The target is a DUF2383 domain-containing protein from Loktanella.

Target sequence: MPTDTRHVLHTIHTATNDILSGYDTMVERAEPEILPTVRDLQRMHREHAAAQANWLSRFAESGEDDESFQGSVNQAVVTIRDWITGLDENALSAVRDGEQKLLDVYDSTMTDWTVDGDADISDGLTRQFAEIEDKVAALPER

Starting antibody Fv, numbered sequentially along each chain: VH: QVQLLESGAELARPGASVKLSCKASGYTFTSYFLQWVRQRPGQGLEWIGAIYAGSQITRYSQKFKGKATLTADTSSSTASMQLSSLASEDSAVYYCARILGEESYWGQGTSVTVSS VL: DIQMTQSPSSLSASLGGKVTITCKANQDNINKRAWYQHKPGKGPRLLIYYASNLASGISSRFSGSGSGRDYSFSISNLEPEDAATYYCLQRWFFRLTFGGGTKLEIK

Structure prediction before any mutation:
């Protein structure tokens, strides 16, 4: 089933806000040696979420029913947040796992996306994916 | 409808460089990754790397970092791969491809022969 | 890094028969398993996507199954044109990993 641009954005934006909620919690409890890493990722995701919200504003005038759409997106959000906050053994391991799940959301959502005249959103989401991937690759191993 | 037309065969000496091209038509060039894959004689398919033309983002297989350089010209819908410091092991057929979940489109392949 | 082991590396079978090829991954990455046919002088041809779905225009003689790390691909009612090399492919976003290939000969 083809996925439209609004659905792609909503799904990714919800997952981004979910991982942000996890980082907001982690920042309160992070050890000093990992805190700069956690804050850098938090800042990146805040920037990503802001861009996604801006792109989503293009569809606010469509009149689509947000309540049914919101229900399916909320289920994905709960999964990612629970993963991060539930893995309390090692903060960097939890960060790596959570970011990988977010990258999987980008991959699964964008695979069947039909990009019709929204090339700048596709380009932007691809840049966000690449930035996340680079940050994860730069994490200390342990 | 989607077509990927690759440049012609290349003959090169060891140590030289070649640039292969892949002209795309029938889709929005800037909205999809274009992949490069090779097959050496008697060997399997190897992924080289990918380029997203819209943002010029490139990613490479570890084996091909420093060997391959991917570029894209959005005005001509043409992707290019430069292969540097050619060795006999680089003799292969090189494909460009657009690979999606449900769809796959491949160029016809470009033969590169490296001989002294 | 994802690695895939494809078995067997070569196979010989009779017309009208059936063959099965396997592909095992070293990690649980369930996204976008595909099977390709490759003949000399031509680009690879997509046969199966998402582990079990037939690509457009592909005969139902081809089938695929599996999940997790273990995937299989079968060709029934073998025809002479089925002689080719077959590859499993894993795709994650832009990253591709090919299996080693299986060369099928028809006798």
């Amino acid at each position: 089933m083809p996925t439209d641009t609004r659905h792609v954005l909503h799904t990714i934006h919800t997952a981004t806000n979910d991982i942000l909620s996890g980082y907001d919690t982690m920042v309160e409890r992070a050890e000093p040696e990992i805190l700069p890493t956690v804050r850098d990722l938090q800042r990146m995701h805040r920037e990503h979420a802001a861009a996604q919200a801006n792109w989503l504003s293009r569809f606010a005038e469509s009149g689509e029913d947000d309540e049914s759409f919101q229900g399916s997106v909320n289920q994905a959000v709960v999964t990612i947040r629970d993963w991060i906050t539930g893995l309390d053994e090692n903060a960097l391991s939890a960060v790596r796992d959570g970011e990988q799940k977010l990258l999987d959301v980008y991959d699964s959502t964008m695979t069947d996306w039909t990009v019709d005249g929204d090339a700048d959103i596709s380009d932007g989401l691809t840049r966000q994916f690449a930035e996340i991937e680079d940050k994860v690759a730069a994490l200390p191993e342990r | 409808q989607v077509q990927l037309l690759e440049s012609g065969a290349e003959l090169a000496r060891p140590g030289a460089s070649v640039k292969l091209s892949c002209k795309a038509s029938g889709y929005t060039f800037t909205s999809y990754f274009l992949q490069w894959v090779r097959q050496r004689p008697g060997q399997g398919l190897e992924w080289i790397g990918a380029i997203y033309a819209g943002s010029q983002i490139t990613r490479y297989s570890q084996k091909f970092k420093g060997k391959a350089t991917l570029t894209a010209d959005t005005s001509s819908s043409t992707a290019s791969m430069q292969l540097s410091s050619l060795a006999s092991e680089d003799s292969a057929v090189y494909y460009c491809a657009r690979i999606l979940g449900e769809e796959s489109y491949w160029g016809q392949g470009t033969s590169v022969t490296v001989s002294s | 890094d994802i690695q895939m082991t494809q078995s067997p590396s070569s196979l010989s079978a009779s017309l009208g028969g059936k063959v099965t090829i396997t592909c095992k991954a070293n990690q649980d990455n369930i996204n976008k398993r595909a099977w390709y046919q490759h003949k000399p002088g031509k680009g690879p041809r997509l046969l199966i996507y998402y582990a079990s779905n037939l690509a457009s225009g592909i005969s139902s003689r081809f089938s695929g199954s599996g999940s997790g790390r273990d995937y299989s691909f079968s060709i029934s009612n073998l025809e002479p044109e089925d002689a080719a090399t077959y590859y499993c492919l894993q795709r994650w976003f832009f990253r591709l990993t090919f299996g080693g290939g299986t060369k099928l000969e028809i006798k």

Nothing here comes from measurement: every structure and every effect on binding is a computed prediction.

The first mutant carries L:K32→H in CDR-L1 (L: and H: mark the binder's light and heavy chains; unprefixed residues are the target's). In this model, the substitution appears to leave the binder about as good at binding as the starting design, which remains the incumbent. The lysine forms a salt bridge with D107 and rests against T111. Histidine, shorter and mostly neutral, keeps only the T111 contact, so this salt bridge seems dispensable in the starting interface.

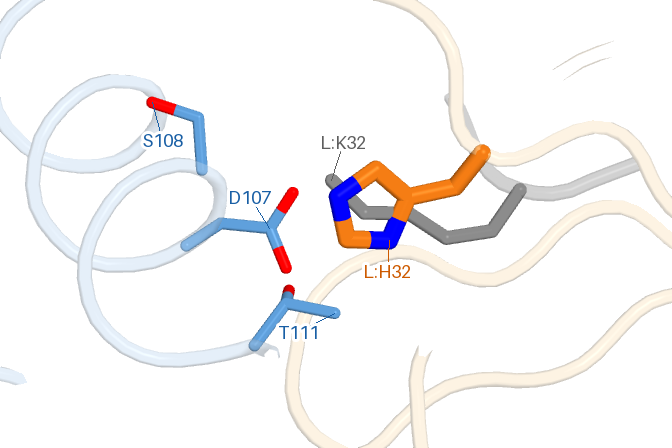
L:K32→H near target D107, S108 and T111, with the old side chain in gray, the new one in orange and target residues in blue. Throughout, dashed lines are the polar contacts of just the one model drawn; the text follows the consensus of the predictions, so the two can differ.

Benchmarked against the incumbent, the H:I57→A mutant ranks far lower for predicted binding. In CDR-H2, the isoleucine lies against T126, R127 and A130 on a target helix. With alanine, the model cannot place the binder with confidence, so there are no new contacts to compare. A lone methyl group is probably too small to cover this surface, and the isoleucine stays.

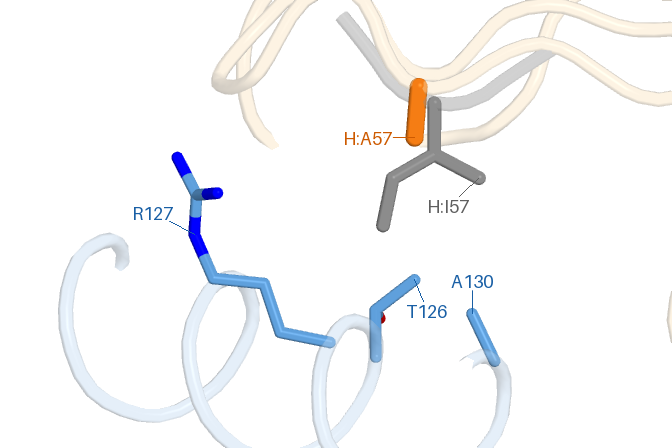
H:I57→A, overlaid on the earlier design's pose, with target T126, R127 and A130.

Here H:R59→H, also in CDR-H2, is examined. Predicted binding is greatly diminished by it. The arginine forms salt bridges with E133 and D134, and both touches A130 and hydrogen-bonds to its backbone. The histidine mutant yields no reliable pose and is set aside. Histidine likely lacks the reach and the steady positive charge that this acidic stretch of helix calls for.

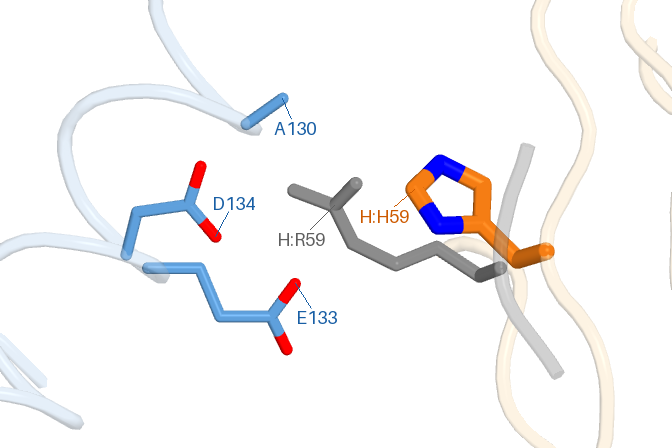
H:R59→H with target A130, E133 and D134.

In this model, H:I57→E appears to leave the binder far worse at binding the target. The isoleucine's packing on T126, R127 and A130 gives way to an uncertain pose, and the substitution is dropped. Glutamate could in principle pair with R127, but partly burying a carboxylate beside an already acidic target may cost more than such a pair returns.

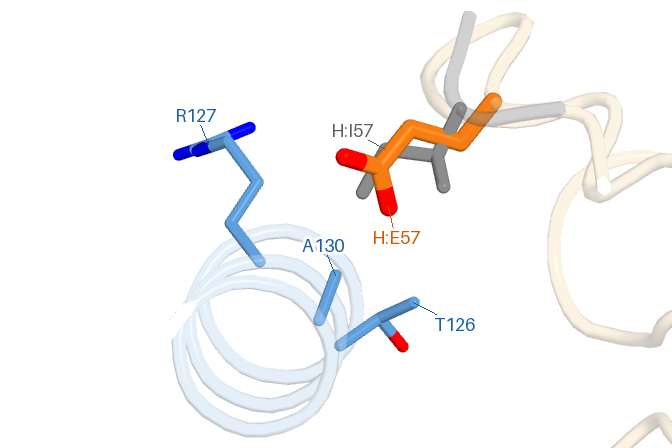
H:I57→E with target T126, R127 and A130.

Set against the incumbent, the H:I57→Q mutant ranks far lower for computed binding. Again, no trustworthy arrangement replaces the isoleucine's contacts. Glutamine is neutral, so charge cannot be the whole story at this position. Taken together, alanine, glutamate and glutamine suggest that the site needs nonpolar bulk, and H:I57 is retained.

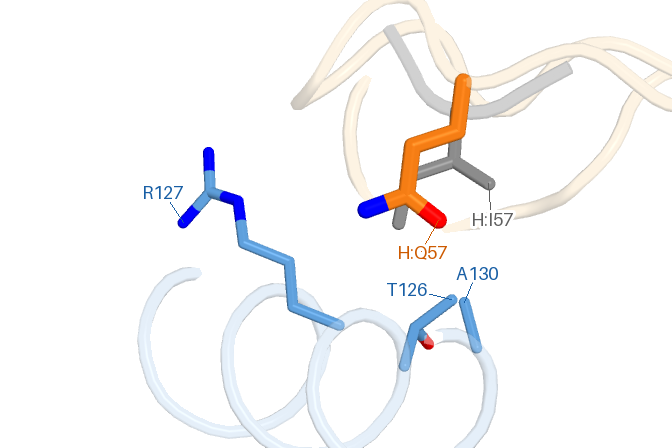
H:I57→Q with target T126, R127 and A130.

The next mutant carries L:W92→Q in CDR-L3. Predicted binding is essentially unaffected, and the incumbent stands. Tryptophan spreads over L103, D107 and F129 and hydrogen-bonds to D104, whereas glutamine only grazes D107. Losing so much contact at no apparent cost suggests that the large ring contributes less than its footprint implies.

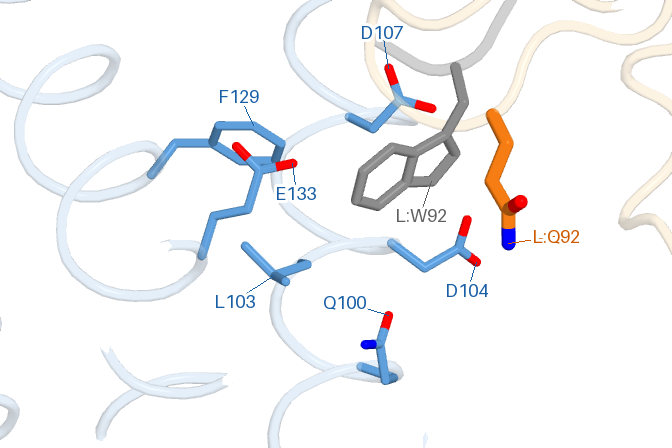
L:W92→Q with target L103, D104, D107 and F129 among the surrounding residues.

In this model, L:F93→W appears to make the binder worse at binding the target. Both side chains sit in CDR-L3 against D107, M110 and F129, and the backbone hydrogen bond to D107 persists. The contacts therefore do not explain the decline, though the larger indole may fit less comfortably between these helical residues. Phenylalanine is kept.

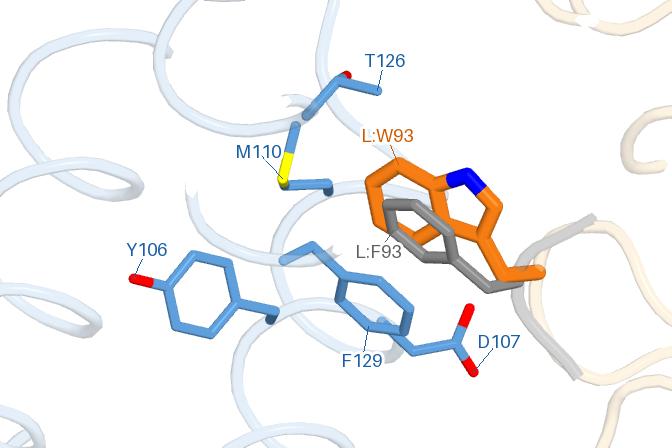
L:F93→W with target Y106, D107, M110, T126 and F129.

Benchmarked against the incumbent, a mutant combining H:Y32→R, H:Y52→G and L:F93→I ranks about equally for predicted binding. In CDR-H1, H:Y32 only brushes V115, while arginine lies against W113 and V115 in the target's loop and hydrogen-bonds to the backbones of M110 and W113. In CDR-H2, glycine gives up the tyrosine's packing on D123 and T126 and its hydrogen bonds to S122 and the D123 backbone. L:I93 holds on to D107 and F129 but loses M110, and elsewhere H:S55 gains contact with T126.

Gains at the loop may offset losses on the helices, but the individual effects cannot be separated. None of these substitutions is carried forward.

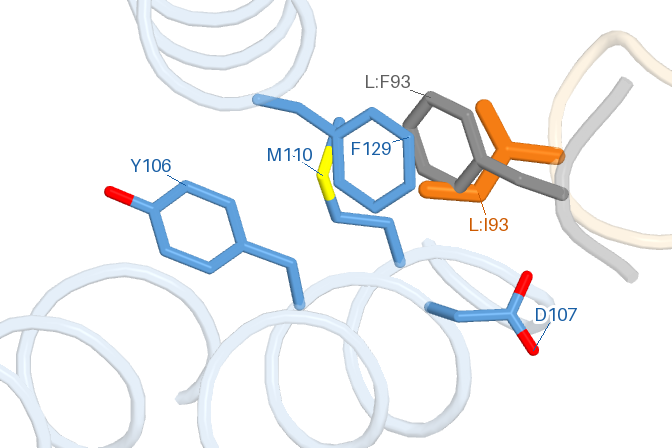
L:F93→I with target Y106, D107, M110 and F129.

Here L:W92→H is examined. Modelled binding is diminished by it, so the incumbent is unchanged. Histidine surrenders the tryptophan's packing and its hydrogen bond to D104, keeping only a faint touch on D107. Glutamine loses the same contacts without a penalty, so the contacts alone do not account for the difference between the two.

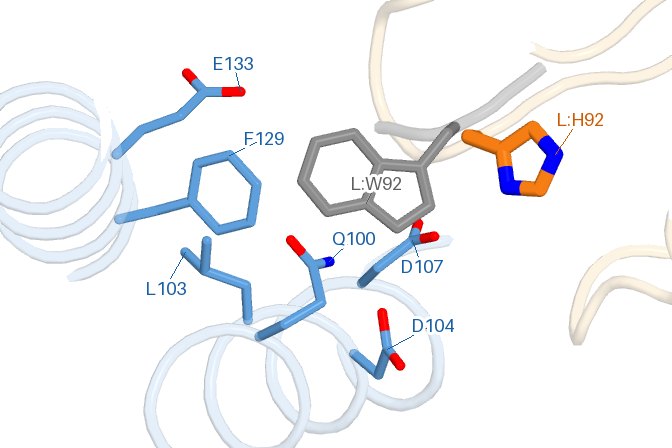
L:W92→H with target L103, D104, D107 and F129 among the surrounding residues.

In this model, H:G54→S appears to leave the binder better at binding the target. The CDR-H2 glycine makes only glancing contact with D123 and R127, while serine hydrogen-bonds to D123. A small hydroxyl suits an exposed carboxylate, and it probably helps by adding a polar contact without crowding the loop. This mutant becomes the incumbent.

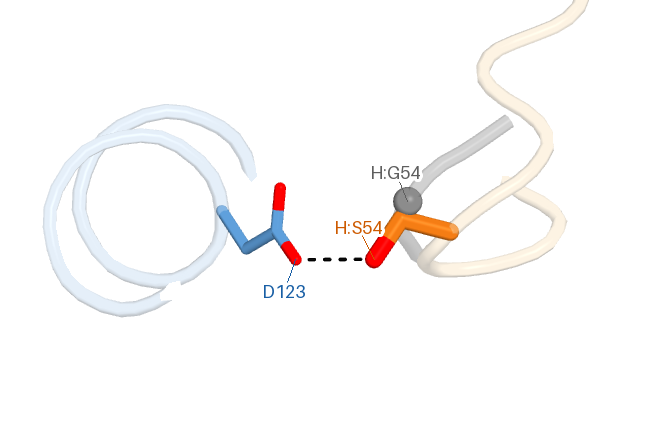
H:G54→S with target D123.

Compared with the new incumbent, the L:F94→P mutant ranks far lower for predicted binding. The CDR-L3 phenylalanine rests on F129 and E133, whereas proline scarcely reaches F129. Nearby, L:W92 loses its packing on D107 and F129. Farther off, H:Y52 trades its hydrogen bond to D123 for bonds to S122 and the D123 backbone. Proline removes an aromatic surface and restricts the backbone, so the damage plausibly reflects both lost packing and a reshaped CDR-L3. The substitution is discarded.

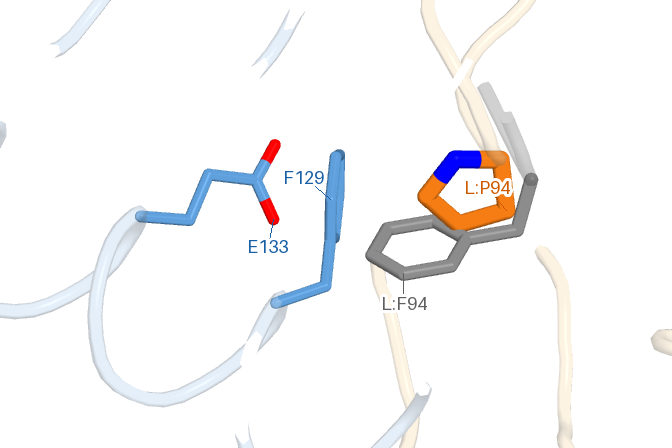
L:F94→P with target F129 and E133.

Here H:S55→L, H:L100→Q and L:W92→R are examined together. Predicted binding is enhanced by the combination. In CDR-H2, H:S55 rests only on R127, while leucine covers D123, T126 and R127. In CDR-H3, H:L100 has no lasting contact with the target, and glutamine lightly touches T111 and W113. L:R92 exchanges the tryptophan's packing and hydrogen bond for a salt bridge with D104.

The neighbors adjust as well. H:Y52 gains a hydrogen bond to S122, L:Y50 settles against D112 and L:R91 pairs with D107, while H:I57 loses contact with R127 and L:F93 with T126. Broader nonpolar cover on one helix and added positive charge beside the aspartates are both plausible contributors, but no substitution can be credited alone. All three pass into the new incumbent.

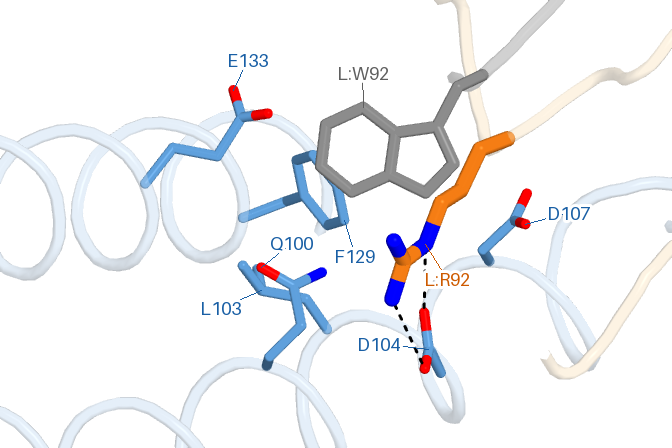
L:W92→R with target L103, D104, D107 and F129 among the surrounding residues.

In this model, H:Q100→M appears to leave the binder no better or worse at binding the target. Methionine packs against T111, where glutamine only skims T111 and W113, and H:R59 gains contact with A130. The closer packing brings no evident benefit, which suggests some tolerance at this CDR-H3 position. Glutamine stays.

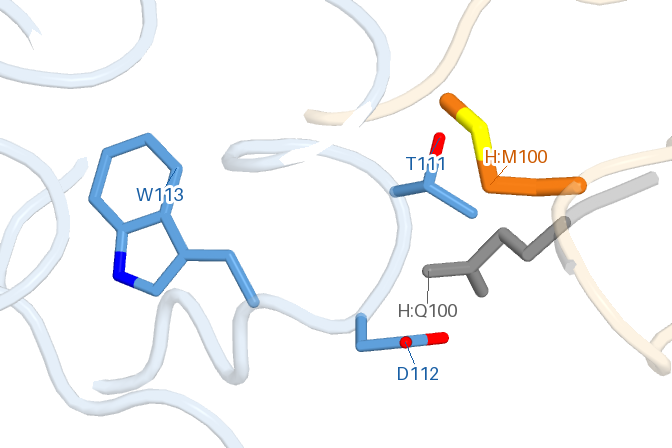
H:Q100→M with target T111, D112 and W113.

Benchmarked against the incumbent, the L:I30→K mutant ranks higher for predicted binding. Neither residue at this CDR-L1 position makes a steady contact with the target, and the changes appear elsewhere. H:Y32 comes to rest on V115, and H:G101 forms a backbone-to-backbone hydrogen bond with T111. L:R91 gives up its salt bridge with D107 and its hydrogen bond to T111, pairing with D112 instead. The effect seems indirect, perhaps through longer-range attraction to the acidic surface or a small shift in the pose. The lysine is carried forward.

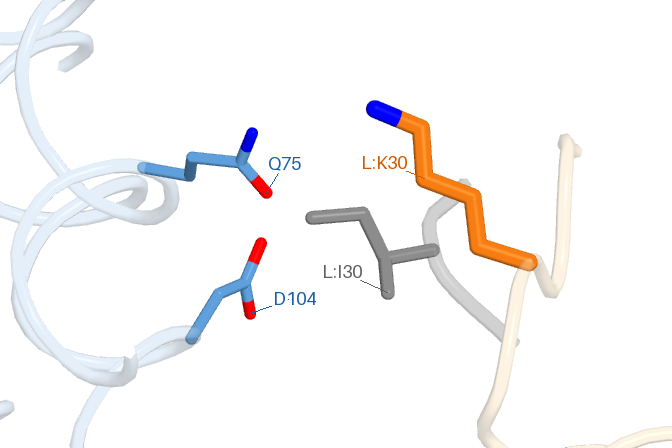
L:I30→K with target Q75 and D104.

This mutant is the best design overall, carrying H:G54→S, H:S55→L, H:L100→Q, L:I30→K and L:W92→R. It ranks far above the starting design for predicted binding, and its interface is modelled with confidence.

Final sequence: VH: QVQLLESGAELARPGASVKLSCKASGYTFTSYFLQWVRQRPGQGLEWIGAIYASLQITRYSQKFKGKATLTADTSSSTASMQLSSLASEDSAVYYCARIQGEESYWGQGTSVTVSS VL: DIQMTQSPSSLSASLGGKVTITCKANQDNKNKRAWYQHKPGKGPRLLIYYASNLASGISSRFSGSGSGRDYSFSISNLEPEDAATYYCLQRRFFRLTFGGGTKLEIK

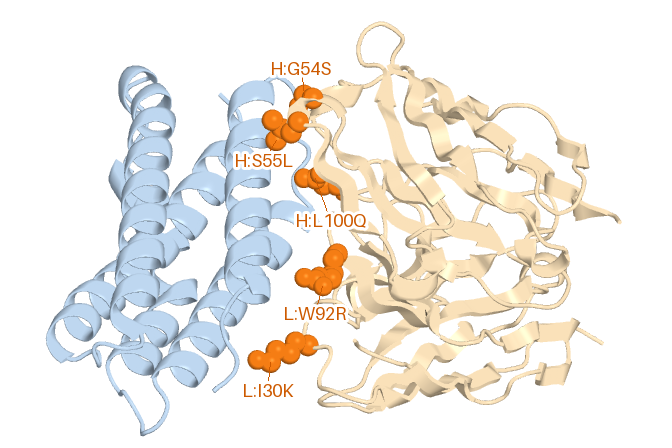
The whole final complex, with the target in pale blue, the binder in pale orange and side chains that differ from the start as orange spheres.

The predictions favor a binder that combines nonpolar packing on the target's helices with positive charge facing their carboxylates. The positions most sensitive to the substitutions tried are H:I57, which supplies aliphatic bulk over A130; H:R59, which reaches E133 and D134 with a long cationic side chain; and L:F94, which lays an aromatic ring on F129. Beside it, L:F93 covers M110 and F129 and hydrogen-bonds to D107 through its backbone. Around D123 and T126, the predictions favor a small hydrogen-bond donor at H:54, accompanied in the final design by H:F33, H:Y52 and H:L55.

Basic residues suit the acidic patch on the light-chain side, although their partners shift between models. In the final complex, L:K32 pairs with D104, L:R92 with D107 and L:R91 with D112, with L:K30 apparently helping indirectly. CDR-H3 holds M110 and T111 through hydrogen bonds involving the backbone, and CDR-H1 rests on V115. The predictions argue against small or polar side chains at H:57, histidine at H:59 or L:92, tryptophan at L:93 and proline at L:94.